# Side-chain changes in a minibinder against Phytoplasma thymidine kinase

The target was thymidine kinase from Phytoplasma, an enzyme that phosphorylates thymidine. The binding site consisted largely of loops, with contributions from strands and helices, and mixed aromatic and aliphatic side chains with charged ones.

Target sequence: MILDQEGFIEVICGPMFSGKTTELIKRIETLNSLKKNFLVFKPSIDNRYSLKSELVTHDLKTVPSLLVNKSSEILDFLKENENIEYLIIDEIQFFDKDIEKILNNLSYKCMKIIIAGLELDYRGEPFGSMPYLLSISDKVTKLKSFCFICGKKATRTQRIFANEKENDEEQPVILIGGNNYHESCCRKCHNF

Starting binder sequence: GPEREKIVKEFEESLKEVEKLWEEAKAKAKGTEEQKEIEKDVNGLIKMLRKQIYILKYGKLSNEMFVLIVHYADTIIRHILWLIVQFEKQ

In silico complex, binder last:
């Protein structure tokens, strides 16, 4: 049975340094190889400042994206591009609450949706619309990083000041095969 | 290489713009407890962004690590702006 016109929602989530944007780019590269029509969105947050719209790939090339300030602007772009099969959205945690209804409705209209973002803030609390989006998703890819304190798998984002005095004064800015800033942490080491 | 240098320059400009917006927001502060908490977070994120830019500029990084730091710095910038907007709403 072929259900190629059925919509879905996939969420790619995890802490900082878990490779969320890299994973999203893998999805985009697959869609390109399959010659699918898609749009890529990132949030502009504040129109007073022009954010970079491009996603940087492993080989230092770029994938273009569309900056939107309000979630409703996604619908405006879809009106201009009627044959779009996939929506790709990075940094979903920063979108306004309208994103919840917009993406749910689009998935019922056969849109295939792949979104990436932080599901937890640095306090370990749900971030933005992620709880709703996780609830309505068909697939969740939950990525992990390594805890900067103990080296075990990390699922949290640490407040950057927990060890600021030691990290600022004693650690040279040298990257030898790993994380140099230790922003991700496990539940046991999380300081909130 | 020239691709890395372009990316670094863009982040250096981003840092200047973020710092300008932050100083403007702070000038209008009401001194609420929420604003004080947000200020701590923004100041920390700005310090972290400077560290990431320094590492991108002077570090001897594999392409994989360079790109991970680029994605991290991009998220930090968006997070700072998001917090500035919340700060201004207090």
């Amino acid at each position: 049975m072929i259900l190629d016109q059925e919509g879905f929602i996939e969420v790619i989530c995890g802490p900082m340094f878990s490779g969320k944007t890299t994973e999203l780019i893998k999805r985009i590269e697959t869609l390109n190889s399959l010659k699918k029509n898609f749009l890529v969105f990132k949030p502009s947050i504040d129109n007073r400042y022009s954010l970079k719209s491009e996603l940087v790939t492993h080989d230092l090339k770029t994938v273009p994206s569309l900056l939107v300030n309000k979630s409703s602007e996604i619908l405006d772009f879809l009106k201009e591009n009627e044959n779009i099969e996939y929506l790709i959205i990075d940094e979903i945690q920063f979108f306004d609450k309208d994103i919840e209804k917009i993406l749910n409705n689009l998935s019922y209209k056969c849109m295939k949706i792949i979104i990436a973002g932080l599901e937890l803030d640095y306090r370990g609390e749900p971030f933005g619309s992620m709880p709703y989006l996780l609830s309505i998703s068909d697939k969740v890819t939950k990525l992990k990083s390594f805890c900067f304190i103990c080296g075990k798998k990390a699922t949290r984002t640490q407040r950057i000041f927990a060890n600021e005095k030691e990290n600022d004064e004693e650690q040279p800015v040298i990257l030898i095969g790993g994380n140099n800033y230790h922003e991700s942490c496990c539940r046991k080491c999380h300081n909130f | 290489g020239p691709e890395r240098e372009k990316i670094v320059k863009e982040f250096e400009e981003s840092l200047k713009e973020v710092e300008k917006l932050w100083e403007e927001a702070k000038a209008k502060a009401k001194g609420t407890e929420e604003q004080k908490e947000i200020e701590k977070d923004v100041n920390g994120l700005i310090k972290m962004l400077r560290k990431q830019i320094y590492i991108l500029k002077y570090g001897k990084l594999s392409n994989e690590m360079f790109v991970l730091i680029v994605h991290y710095a991009d998220t930090i910038i968006r997070h700072i702006l998001w917090l500035i907007v919340q700060f201004e709403k207090q």

The 90-residue binder met this site with three helices, of which helix 3 made most of the contacts. All structures and binding effects described here, however plausible, were computed rather than measured. Each variant was built on the working design, meaning the best design up to that point, and compared with it.

## 1. Lys51→Ser

With Lys51→Ser in binder helix 2, binding was expected to stay about level with the working design. The lysine had formed a salt bridge with target Asp168. In a shifted pose, the serine lay against target Gly177 and hydrogen-bonded to its backbone, so one polar contact may have compensated for another. The change was not kept.

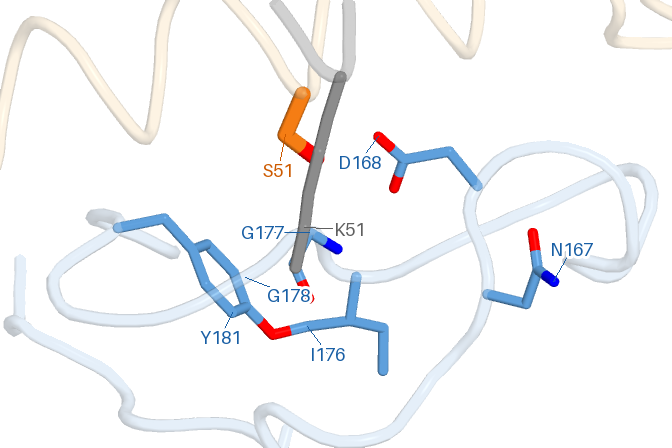
Lys51→Ser, with the old side chain in gray, the new one in orange and target residues, including Asp168 and Gly177, in blue. Dashes in these pictures mark polar contacts in a single prediction; the text follows the consensus of the predictions, so the two can differ.

## 2. Val85→Ala

Introducing Val85→Ala into binder helix 3 left predicted affinity essentially unchanged. The valine had rested against target Asp46, whereas the alanine made no lasting contact. The pose shifted and binder Ile77 met target Tyr49, possibly offsetting the loss. Valine was retained.

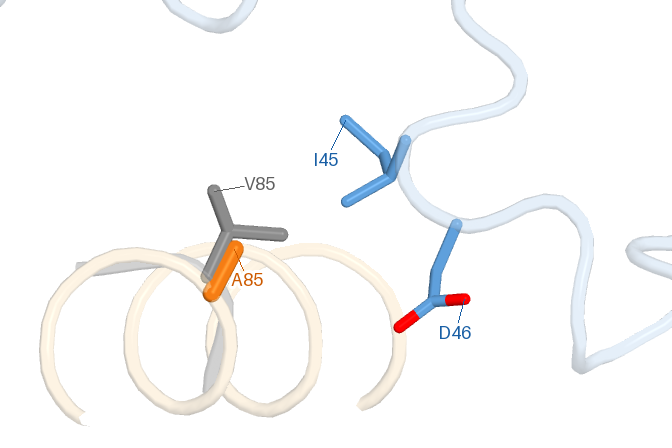
Val85→Ala beside target Ile45 and Asp46.

## 3. Arg78→Asp

Following Arg78→Asp in binder helix 3, the target was predicted to be bound worse than by the working design. The arginine had packed against target Lys42, Ile45, Leu51, Glu91 and Phe94 and hydrogen-bonded to the backbone of target Pro43 and Lys52. The aspartate kept only the packing with target Ile45 and Phe94, and placed a negative charge near target Glu91.

Binder Asp74 also lost its salt bridge to target Lys42, and binder Leu81 its contact with target Leu51. Shorter reach and charge repulsion probably both contributed, and the change was discarded.

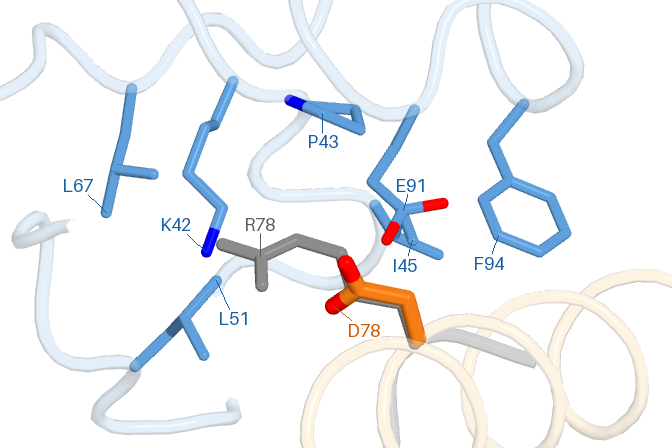
Arg78→Asp among target Lys42, Pro43, Ile45, Leu51, Glu91 and Phe94.

## 4. Met65→Asn

Once Met65→Asn was made in binder helix 3, expected binding remained comparable to that of the working design. The methionine had only grazed target Leu175, so there was apparently little to lose, and the polar asparagine found no stable partner. Elsewhere, binder His79 lost contact with target Tyr122. Methionine stayed.

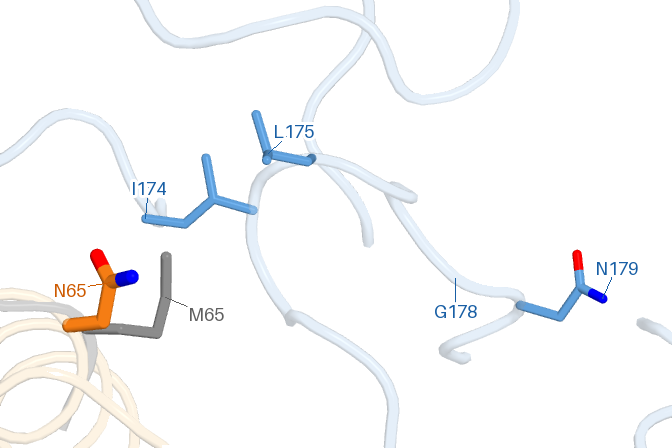
Met65→Asn near target Ile174 and Leu175.

## 5. Met48→Leu

Placing Met48→Leu in binder helix 2 had little effect on modelled affinity. The methionine had lain against target Ile160 and Glu183, while the shorter, branched leucine held no persistent contact and the pose moved. This suggested that the original packing was dispensable. The change was not adopted.

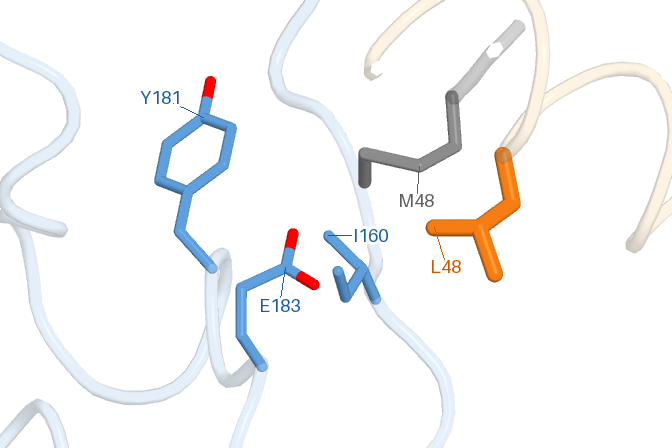
Met48→Leu with target Ile160, Tyr181 and Glu183.

## 6. Glu34→Asp and Asp41→Ala

After Glu34→Asp and Asp41→Ala, both in binder helix 2, the target was predicted to be bound better than by the working design. Binder position 34 had no stable target contact with either side chain. Binder Asp41 had formed a salt bridge with target Arg159 and had both packed against and hydrogen-bonded to target Tyr122; the alanine kept only the packing.

The binder settled into a new pose in which its Glu37, Met65 and Leu68 gained contacts with target Arg123, Phe17 and Phe146, respectively, while its His79 parted from target Tyr122. A small nonpolar group may have suited the tyrosine ring better than a carboxylate, but neither change was examined alone, so neither could be given the credit. Both were carried forward.

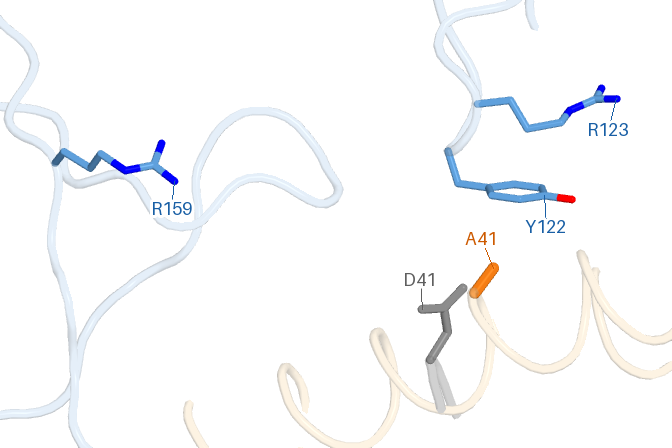
Asp41→Ala with target Tyr122, Arg123 and Arg159.

## 7. Leu83→Pro

With Leu83→Pro in binder helix 3, binding was expected to fall far below that of the working design. The leucine had packed against target Tyr122. The variant could not be placed reliably on the target, so its contacts were unknown. Proline lacks the amide hydrogen needed for helical hydrogen bonding and probably distorted the main binding helix. The change was rejected.

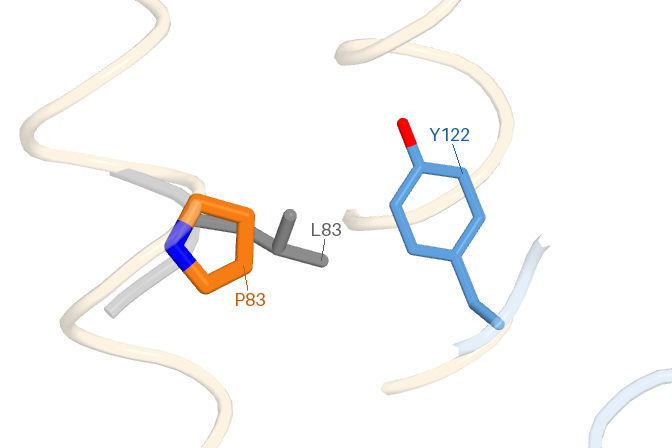
Leu83→Pro laid onto the earlier design's pose, beside target Tyr122.

## 8. Arg78→Tyr

Introducing Arg78→Tyr into binder helix 3 left computed affinity about the same. The tyrosine preserved the packing with target Ile45, Leu51, Glu91 and Phe94 and also lay against target Lys42 and Pro43. It kept the backbone hydrogen bond to target Pro43 but not that to target Lys52.

Binder His71 gained a hydrogen bond to target Thr22 and binder Trp82 reached target Tyr122, while binder Asp74 lost its salt bridge to target Lys42. Taken with the aspartate variant, this suggested that the position needed bulk and perhaps a hydrogen-bond donor more than a positive charge. Arginine was retained.

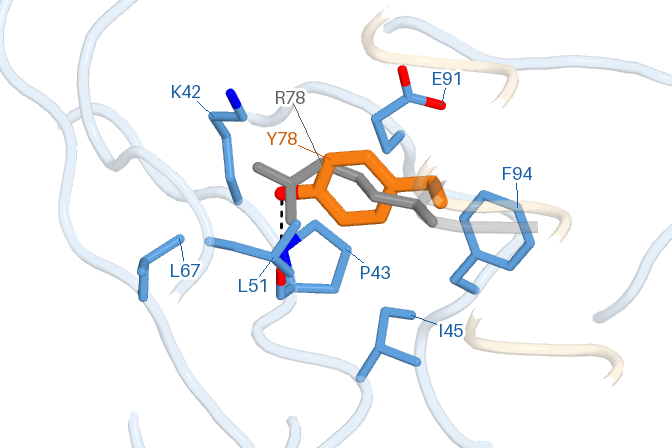
Arg78→Tyr among target Lys42, Pro43, Ile45, Leu51, Glu91 and Phe94.

## 9. Tyr54→Arg

Following Tyr54→Arg in binder helix 2, the target was predicted to be bound about as well as before. Neither side chain engaged the target consistently, so the new positive charge apparently gained nothing from the acidic target residues in the vicinity. Tyrosine remained in place.

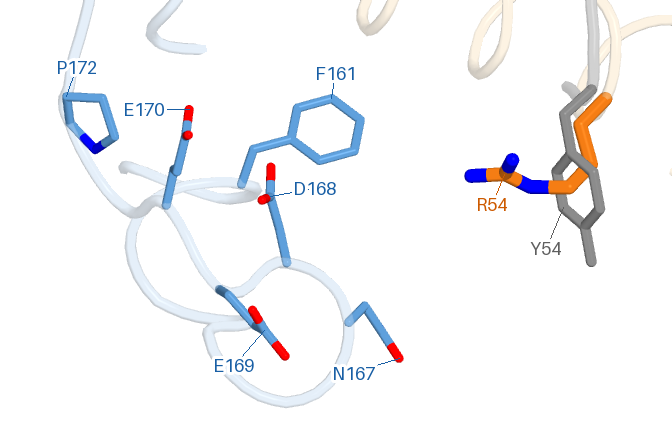
Tyr54→Arg with target Phe161, Asp168, Glu169 and Glu170.

## 10. Ser14→Thr

Once Ser14→Thr was made in binder helix 1, binding was expected to roughly match that of the working design. Both side chains touched target Tyr49 and hydrogen-bonded to it, consistent with their shared hydroxyl group. Binder Glu64 gained a contact with target His58, and binder Glu37 lost its contact with target Arg123. The change was set aside.

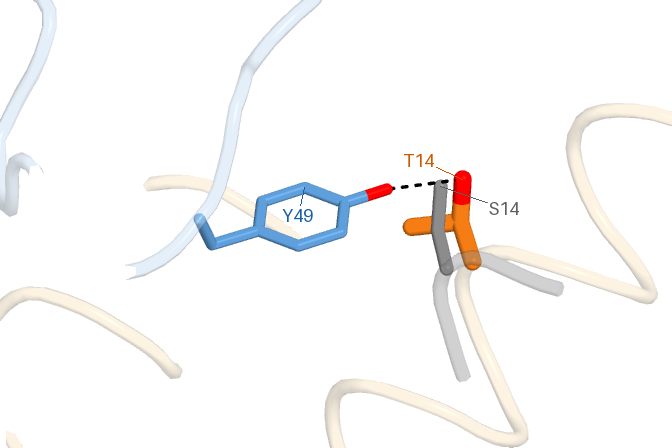
Ser14→Thr beside target Tyr49.

## 11. Glu17→Ile

Placing Glu17→Ile in binder helix 1 made no clear difference to predicted affinity. The isoleucine leaned on target Tyr49 as the glutamate had. The methylene groups of glutamate may already have supplied the nonpolar surface this contact could use, and glutamate was kept.

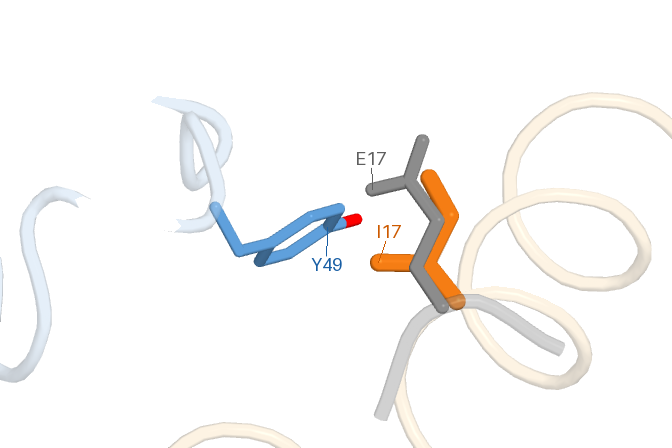
Glu17→Ile beside target Tyr49.

## 12. His79→Phe

After His79→Phe in binder helix 3, the target was expected to be bound about as well as by the working design. The histidine had packed against target Phe94 and Phe127, and the phenylalanine additionally reached target Met16, Asp121 and Tyr122. The larger ring fitted this aromatic pocket, but broader packing alone appeared insufficient for a gain. The change was not carried forward.

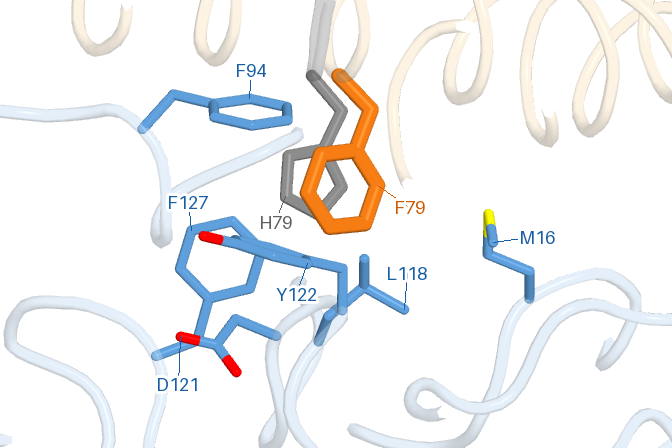
His79→Phe among target Met16, Phe94, Asp121, Tyr122 and Phe127.

## 13. His79→Tyr

With His79→Tyr at the same binder position, binding was expected to increase relative to the working design. The tyrosine kept the histidine's contacts with target Phe94 and Phe127, added packing with target Met16, Leu118 and Tyr122, and hydrogen-bonded to the backbone of target Tyr122.

Phenylalanine had filled much the same space without a clear benefit, which pointed to the hydroxyl as the likely source of the difference. A polar tip on the ring could satisfy a backbone group at the edge of an otherwise largely nonpolar pocket. This variant became the working design.

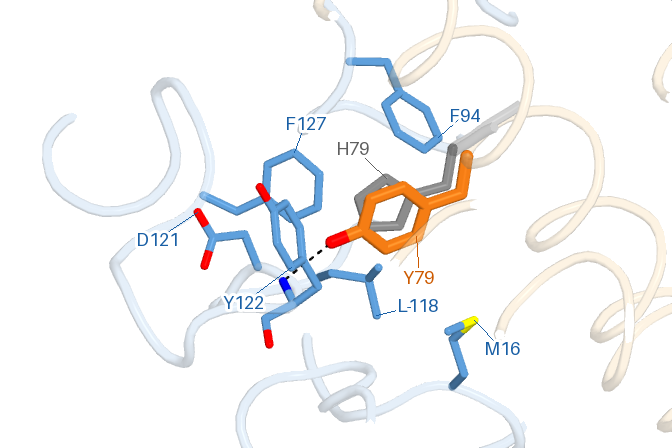
His79→Tyr among target Met16, Phe94, Leu118, Tyr122 and Phe127.

## 14. Glu88→Gln

Introducing Glu88→Gln near the end of binder helix 3 left modelled affinity largely unaltered. The glutamate had formed a salt bridge with target Arg48 while lying close to the like charge of target Asp46. The neutral glutamine only brushed target Arg48, so the loss of an attraction and a repulsion may have cancelled out. Glutamate was retained.

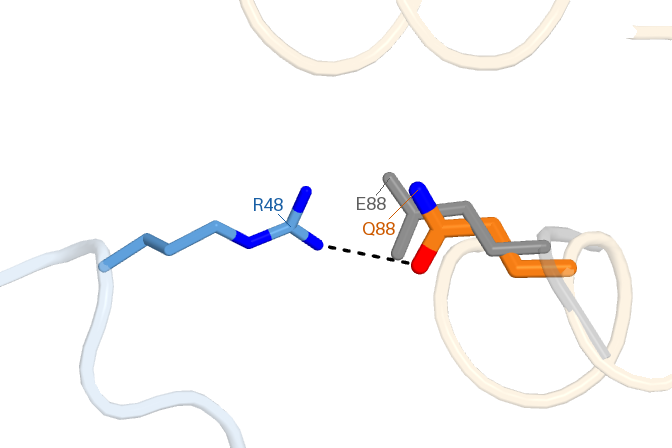
Glu88→Gln beside target Arg48.

## 15. Gln86→Glu

Following Gln86→Glu in binder helix 3, the target was predicted to be bound much as it was by the working design. Neither the amide nor the similarly sized carboxylate made sustained contact with the target, which probably explained why the added charge mattered little. The change was not kept.

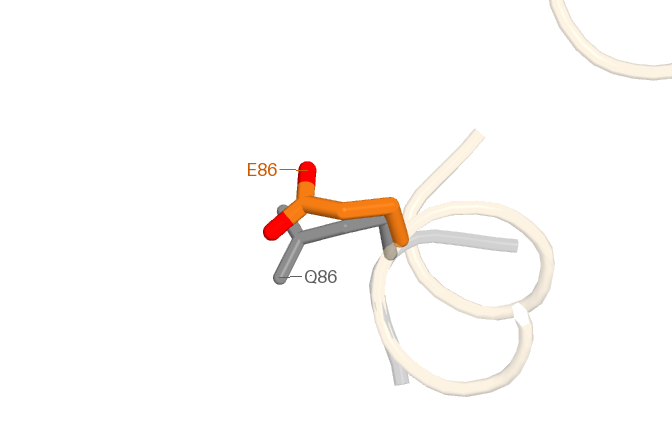
Gln86→Glu, with no target residue close enough to be drawn.

## 16. Tyr72→Gly

Once Tyr72→Gly was made in binder helix 3, binding was expected to rise above that of the working design. The tyrosine had packed against target Met16 and Phe17, which the glycine scarcely touched, and binder Gln52 now rested against target Phe17.

The contacts did not fully explain this result, since packing was lost and glycine usually destabilizes helices. Removing the ring may have relieved crowding against the target loop and made room for helix 2. The change was kept.

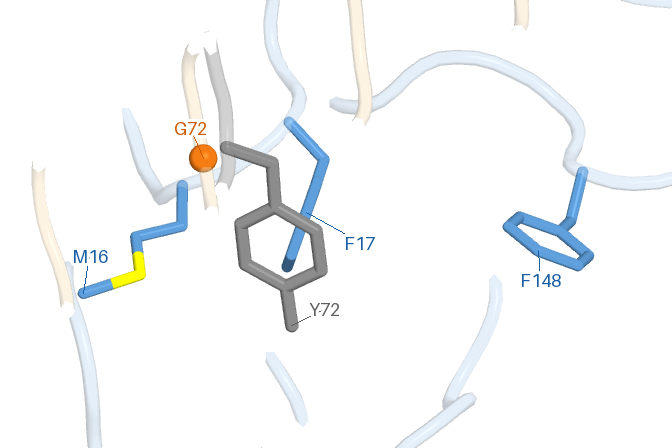
Tyr72→Gly with target Met16, Phe17 and Phe148.

## The resulting design

The best design overall carried Glu34→Asp, Asp41→Ala, Tyr72→Gly and His79→Tyr. It was predicted to bind far better than the starting binder, and its interface was modelled with confidence.

Final binder sequence: GPEREKIVKEFEESLKEVEKLWEEAKAKAKGTEDQKEIEKAVNGLIKMLRKQIYILKYGKLSNEMFVLIVHGADTIIRYILWLIVQFEKQ

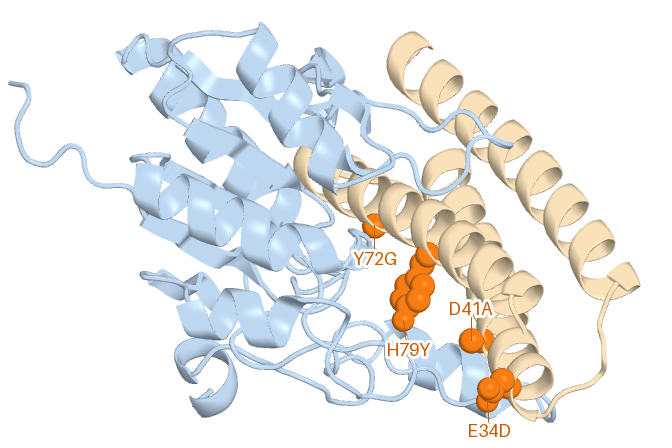
The whole final complex, with the target in pale blue, the binder in pale orange and the side chains that differ from the start as orange spheres.

## What the predictions favored

The predictions favored an interface carried by binder helix 3, with large side chains able to hydrogen-bond to the target backbone at positions 78 and 79. At position 78, arginine or tyrosine spanned target Ile45, Leu51, Glu91 and Phe94. At position 79, tyrosine was preferred to histidine or phenylalanine in the pocket lined by target Phe94, Leu118, Tyr122 and Phe127. Binder Val67, Leu68, Leu81 and Trp82 supplied nonpolar packing, and binder His71 and Thr75 supplied hydrogen bonds, although none of these was varied.

Small residues were favored elsewhere. Glycine outperformed tyrosine at binder position 72, facing target Met16 and Phe17. Alanine at binder position 41, against target Tyr122, was supported only in combination with binder Asp34. The changes tried at binder positions 14, 17, 48, 51, 54, 65, 85, 86 and 88 were tolerated without a clear predicted gain. The predictions argued against a short, acidic side chain at binder position 78, near target Glu91, and most strongly against proline at position 83 within the main binding helix.